# A minibinder against a Veillonella CoA-binding domain-containing protein

Target, the CoA-binding domain-containing protein from Veillonella (possibly a single domain of it): MTPKEALTKKVWAVLGATGRKEKFGYKIYACLRDHGYTVYPVNPNVNEIDGATCYASLHDLPEVPEVVDFVVPEAVGLQALDDCKALGISVVWLQPGADKPAVVAKGKELGLEVIQDCVLVQI

Starting minibinder, 64 residues: QNFPSSEDEDDYLIELANRLSIEFVERMEAEYRAQGLPPGADRSKYFPMFREWLIENGLTQLVQ

Here is the predicted structure of the unmutated complex.
Amino acid sequence: MTPKEALTKKVWAVLGATGRKEKFGYKIYACLRDHGYTVYPVNPNVNEIDGATCYASLHDLPEVPEVVDFVVPEAVGLQALDDCKALGISVVWLQPGADKPAVVAKGKELGLEVIQDCVLVQI
Amino acid sequence: QNFPSSEDEDDYLIELANRLSIEFVERMEAEYRAQGLPPGADRSKYFPMFREWLIENGLTQLVQ
């Protein structure tokens, strides 16, 4: 699946979203939201972002996202790939720096569609 | 004050990688315009070039 094909999907989650507007977890979340996507922020250390509920895990989301954007360290990403598989989430979008070889390899081993790109570049 | 942990360094590297990816694409497109060349219609071609650029510039920690 290409980045352009993934951007046709309407329901997203951003793993590593934050309320700190200088960070890319915010910029990616806000960019998707402001372009009309349904976007769920996911971060166990954050309760809300710009007045929207931030969820502690992918398991807590009110619907299954079509794409999960990863803007998290390798250890968090590796664990979240198991969650994606268990929840029937088939597309994972790994941001620069979140796309370490082990994360990419595990995503592919689980049969997930793995994208290595930046939403802010492609949107 | 606070000493960085491995998680703090990973967070810094993610911020750096995302910033550099955007700057790289902006620079490539500006360079193409300056030479009278059309920018690529499919910006996904820049990501493999960006990964090569990181390696060439000694930033392999962002790709390994």

The site consisted largely of target loops, around K23, V71 to P73 and Q95 to K100, bordered by helical residues that included P3, F24 and L120 to Q122. Binder helix 1 ran from target P73 past F24 and P96 to V121. Helix 2 met target P3, D99 and the stretch from Q116 to Q122, and the binder's C-terminal tail lay against target K100.

All structures and effects on binding here were computed, so they are plausible estimates rather than measurements. Each variant was made from, and compared with, the working design, meaning the best binder up to that point. Mutations always refer to the binder.

## The middle of helix 1, helix 2 and the tail

R19P replaced a helix 1 arginine that rested against target F24. The mutation was predicted to be strongly deleterious, and the binder could no longer be placed reliably on the target. Proline lacks the amide hydrogen needed within a helix, so it probably distorted the segment facing F24.

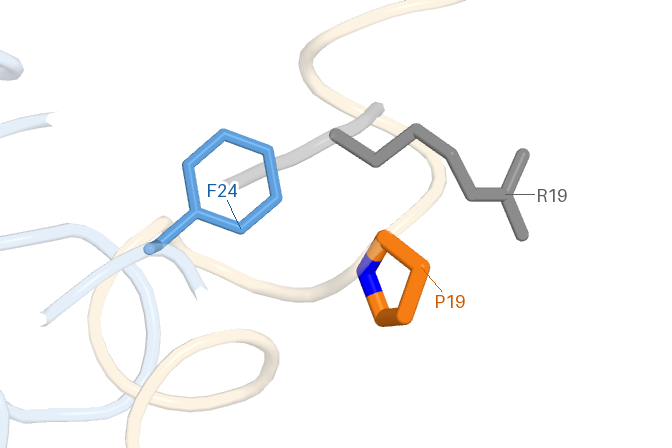
R19P laid onto the earlier design's pose beside target F24, with the old side chain in gray, the new one in orange and the target in blue. Only one of the repeated predictions is pictured each time, with dashes for its possible hydrogen bonds; the discussion ignores those that don't recur across predictions.

R43D and L62F were made together. Binder R43, in helix 2, hydrogen-bonded to the backbone of target V121 and through its own backbone to target Q122, while L62 in the tail grazed target G97, D99 and K100. Computed binding fell sharply, leaving no dependable model of the complex. A short, acidic aspartate may have failed to reach the V121 backbone, but the bulkier phenylalanine could also have been responsible.

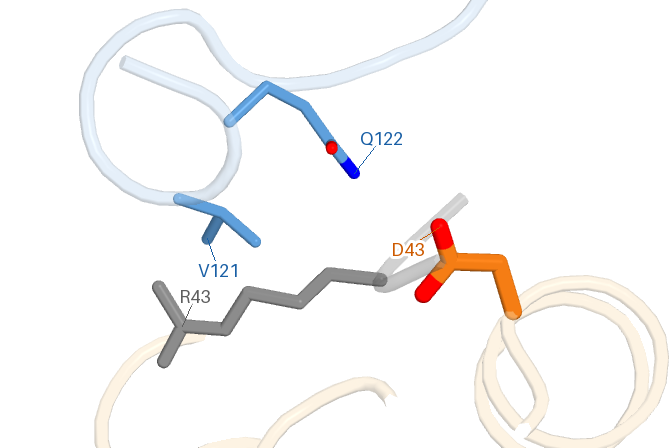
R43D laid onto the earlier design's pose, with target V121 and Q122.

V63L lengthened a tail residue that only brushed target P101. It was predicted to be neutral and was not kept. Leucine made the same glancing contact, which suggested that this side chain lay too far out for an extra carbon to matter.

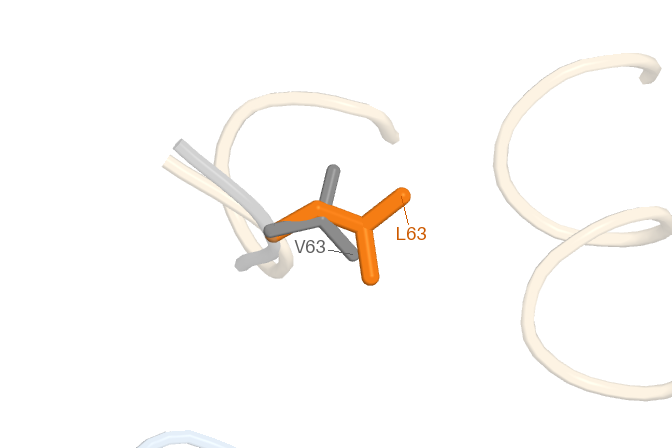
V63L, with no target residue close enough to be drawn.

Another variant combined I22L with Q61H. Binder I22 sat against target F24 and L120, and the backbone of binder Q61 hydrogen-bonded to target K100. The pair was expected to hurt binding badly. L22 still met F24 and L120, whereas H61 had no lasting contact with the target. A loosened tail or a poorer fit of leucine's differently branched side chain could each have accounted for the loss.

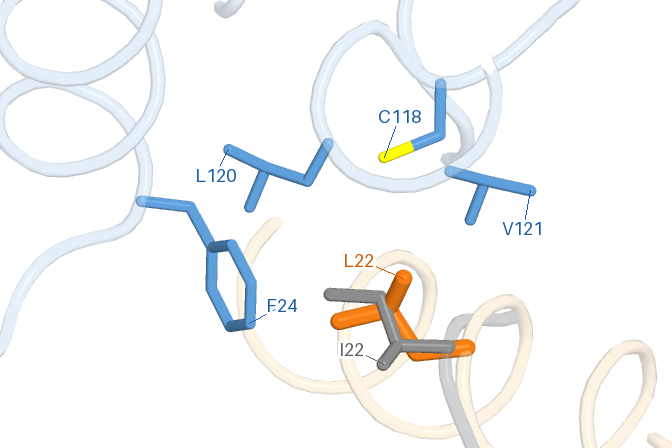
I22L among target F24, C118, L120 and V121.

Q61L changed only the glutamine whose backbone bonded to target K100. Computed binding stayed level, and Q61 was retained. The bond survived with leucine, as suits a main-chain interaction, so the glutamine side chain itself appeared dispensable.

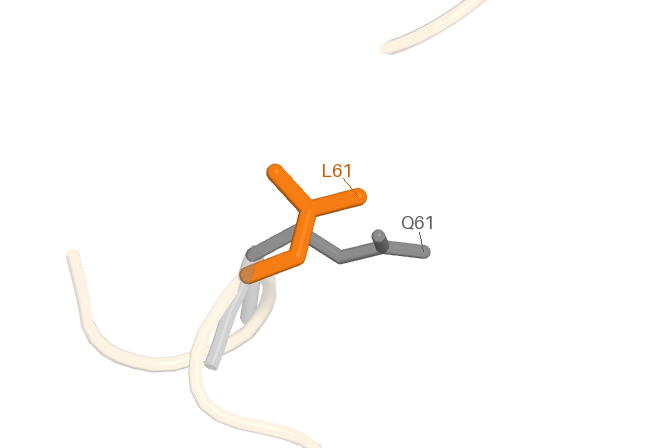
Q61L, with no target residue near enough to show.

N18H altered a helix 1 asparagine that lay against target F24 and P96 and hydrogen-bonded to target Q95 and the P96 backbone. This mutation was predicted to destabilize the complex. Histidine preserved those interactions and also pressed against Q95, so the contacts alone did not explain the decline. Its larger ring may have fitted less comfortably than the compact amide.

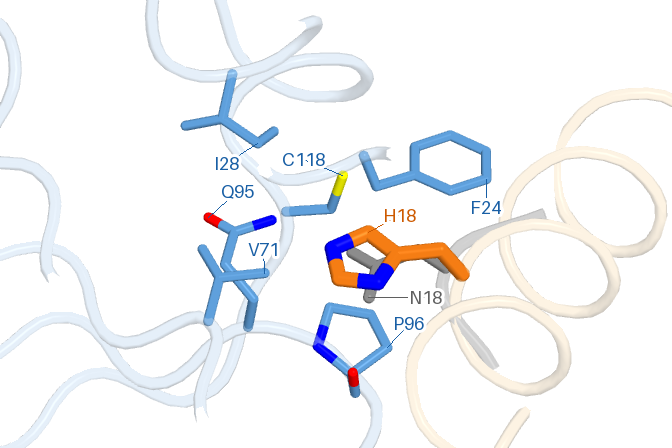
N18H surrounded by target F24, I28, V71, Q95, P96 and C118.

N18K put a lysine in place of the same asparagine, between target F24, Q95 and P96. Computed binding dropped much further than with histidine, and no trustworthy bound arrangement emerged. A long, charged side chain was probably costly to bury there. Together with N18H, this pointed to a need for a small, neutral hydrogen-bonding group.

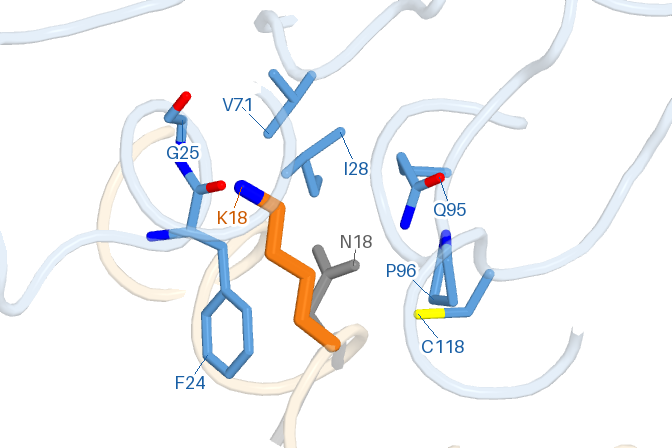
N18K laid onto the earlier design's pose, with target F24, G25, I28, V71, Q95, P96 and C118.

R19V and Q61Y changed the arginine beside target F24 and the glutamine whose backbone held target K100. The combination was predicted to be highly deleterious, although V19 still touched F24 and Y61 kept the backbone bond. Valine, like proline, is a poorer helix former than arginine, which would fit both variants at position 19. A penalty from the tyrosine could not be excluded.

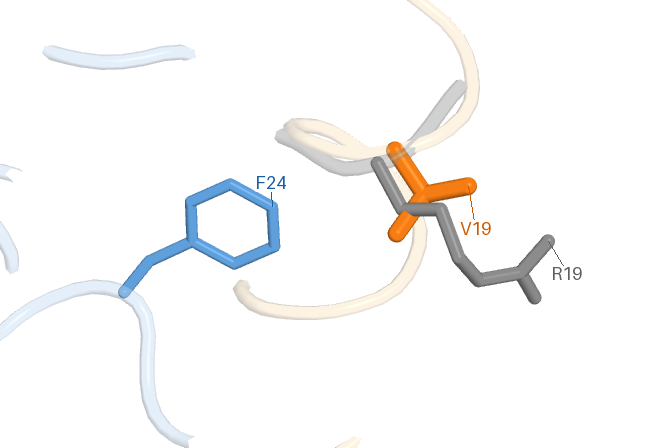
R19V next to target F24.

## The N-terminal end of helix 1

D10Q, still made on the starting sequence, replaced an aspartate that leaned on target P73. It was predicted to be beneficial, and this variant became the working design. Glutamine stayed against P73 and added a hydrogen bond to the backbone of target E74. Its longer reach and amide donor probably allowed that bond, and removing a negative charge near E74 may also have helped.

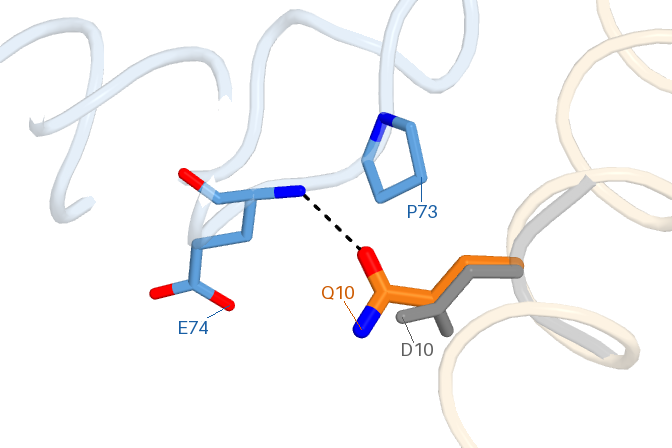
D10Q with target P73 and E74.

E9R reversed the charge of the neighboring binder residue, which had no consistent contact with the target. Computed binding was essentially unchanged, so E9 stayed. Arginine found no partner either, suggesting that charge mattered little at this position.

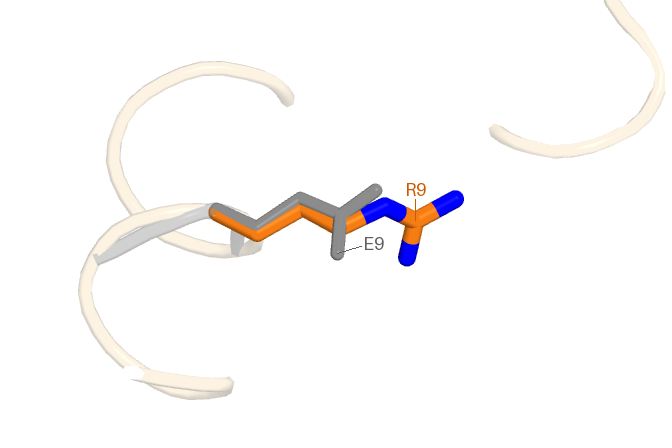
E9R, with no target residue within drawing distance.

D11M came paired with L13D. Binder D11 had only skimmed target P73, and L13 made no stable contact across the interface. The pair was predicted to stabilize the complex, and both mutations were carried forward. M11 settled against target V72 and P73, while D13 remained clear of the target. Nearby, binder I14 gained contact with target A98 and lost it with P73. Covering a nonpolar patch with methionine in place of a carboxylate was a plausible cause, but neither mutation was tested alone.

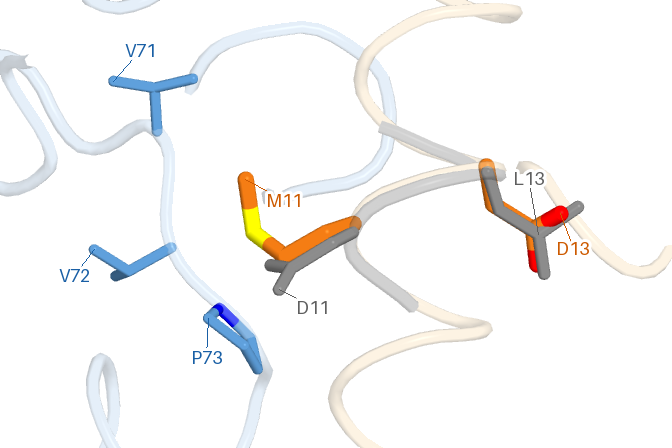
D11M and L13D with target V71, V72 and P73.

S6E changed a loop serine just ahead of helix 1 that had no regular partner on the target. It was expected to hurt severely, and the binder's position became uncertain. No direct contact of the serine explained this. Serine often caps the start of a helix, so glutamate may have removed a cap while adding charge to an already acidic stretch of the binder.

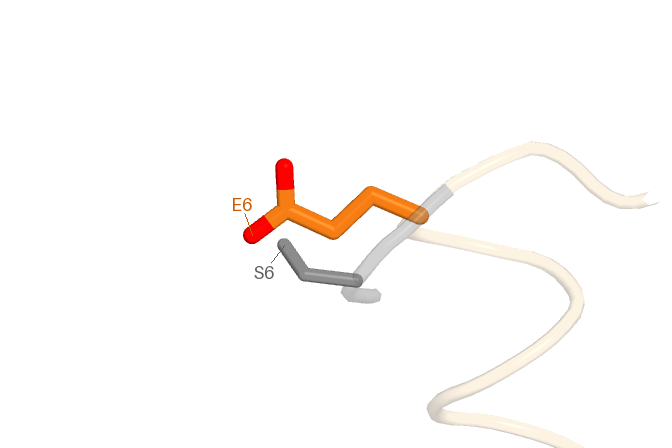
S6E laid onto the earlier design's pose, with no target residue close enough to be drawn.

## Helix 2, its preceding loop and the edges of helix 1

R43K and F50W were introduced together in helix 2. In the working design, R43 lay against target V121, hydrogen-bonded to its backbone and made a main-chain bond to target Q122, while F50 lightly touched target P96. Computed binding went down steeply. K43 retained only the bond to Q122, and W50 made fuller contact with P96. Lysine may have been unable to replace the guanidinium group at V121 despite its matching charge, or tryptophan may have crowded the interface. As with R43D, the accompanying mutation left the cause open.

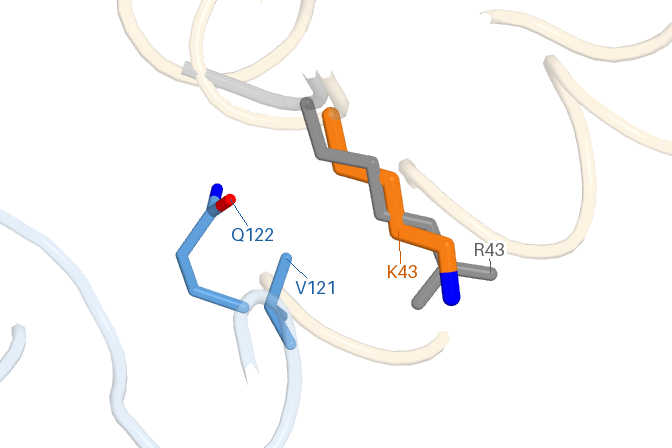
R43K beside target V121 and Q122.

G40L placed a side chain in the loop before helix 2, where glycine had no persistent target contact. The mutation was expected to help and joined the working design. L40 did not engage the target either, and binder R43 lost its packing against target V121 while keeping its hydrogen bonds. The contacts did not explain the gain, though a less flexible loop was one possibility.

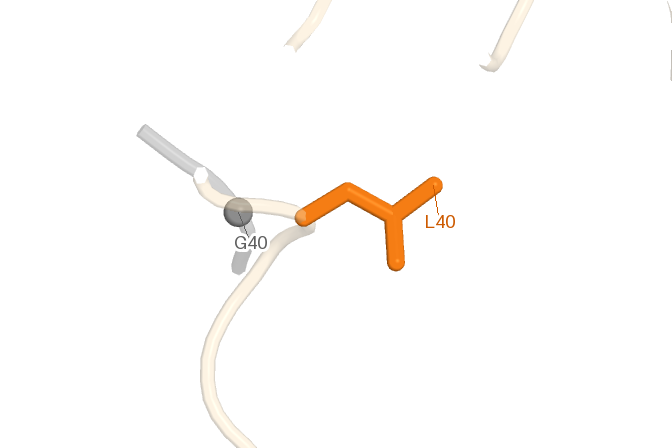
G40L, with no target residue near enough to appear.

E7K swapped the charge of a helix 1 glutamate that rested on target P73. The variant was predicted to be neutral and was set aside. K7 only grazed P73, and binder M11 lost contact with target V72. Either these peripheral contacts contributed little, or the lysine offset their loss by easing repulsion among nearby acidic residues.

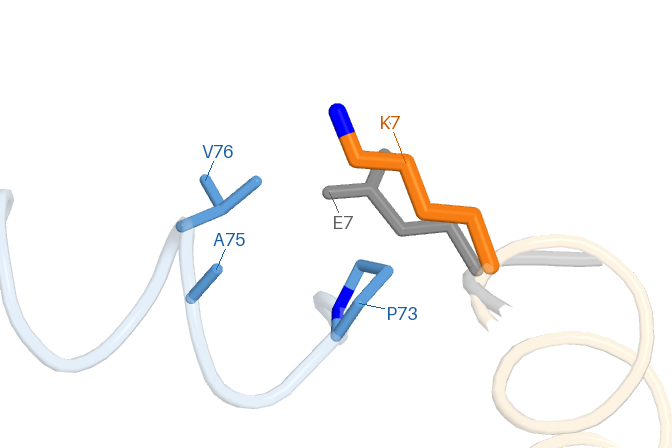
E7K with target P73, A75 and V76.

S21F enlarged a helix 1 serine that, in the working design, made only faint contact with target P96, C118 and V121. Computed binding hardly moved, and serine was kept. Phenylalanine packed against those same residues, so there was evidently room for a ring, but the added contact brought no predicted benefit.

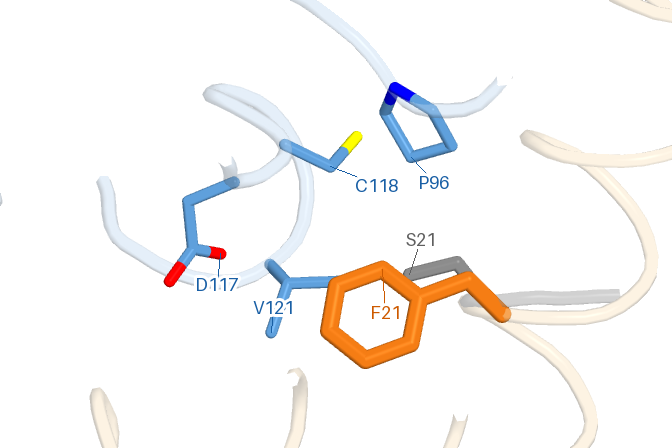
S21F among target P96, D117, C118 and V121.

S44L replaced a helix 2 serine that sat against target P3. It was predicted to destabilize the complex greatly and was not adopted. Despite being larger, leucine held no steady contact with the target. A small residue may have been needed for this end of helix 2 to approach closely.

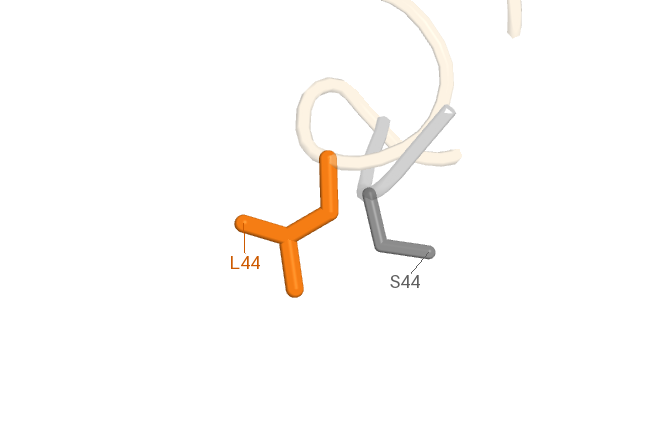
S44L, with the old binder laid onto the new pose and no target residue close enough to be drawn.

## The interface as a whole

The best design carried D10Q, D11M, L13D and G40L. Its computed binding was far better than that of the starting design, and its interface was predicted with confidence.

Final minibinder: QNFPSSEDEQMYDIELANRLSIEFVERMEAEYRAQGLPPLADRSKYFPMFREWLIENGLTQLVQ

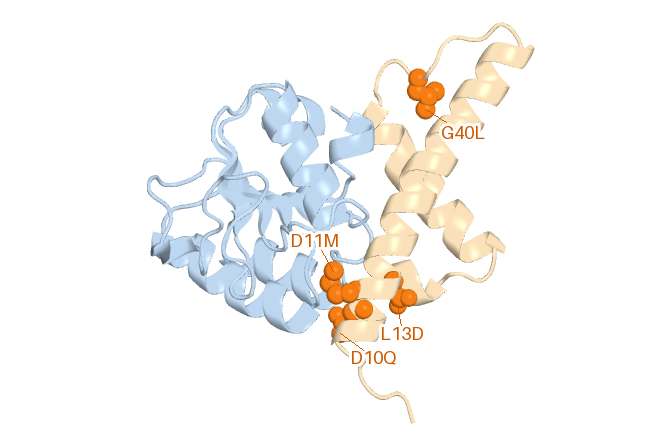
The whole final complex, with the target in pale blue, the binder in pale orange and the side chains that differ from the start as orange spheres.

The predictions favored a helix 1 that laid nonpolar surface around a compact polar residue. Binder N18 supplied the hydrogen bonds to target Q95 and the P96 backbone. Around it, binder I14 covered target V71, V72, G97 and A98, binder A17 met target P96, and binder E15, R19 and I22 gathered around target F24. Binder I22 and V25 extended this face to target L120 and V121. Near target V72 to E74, the preferred binder had glutamine at position 10 and methionine at 11, the latter tested only alongside D13.

On helix 2, the favored design kept arginine at 43 for the target V121 backbone and a small serine at 44 against target P3, with leucine at 40 in the preceding loop. Binder F47 lay on target P96, Q116 and D117, binder R51 formed a salt bridge with target D99, and the tail held target K100 through the backbones of Q61 and Q64. Binder I14, E15, A17, V25, F47, R51 and Q64 were never varied, so their roles rested on modelled contacts alone.

The predictions argued against larger or charged residues at binder position 18, proline at 19, glutamate at 6 and leucine at 44. Paired mutations also cast doubt, less directly, on valine at 19 and on replacing I22 or R43. Extra bulk at 21 or 63 and charge reversal at 7 or 9 were tolerated but offered no computed gain.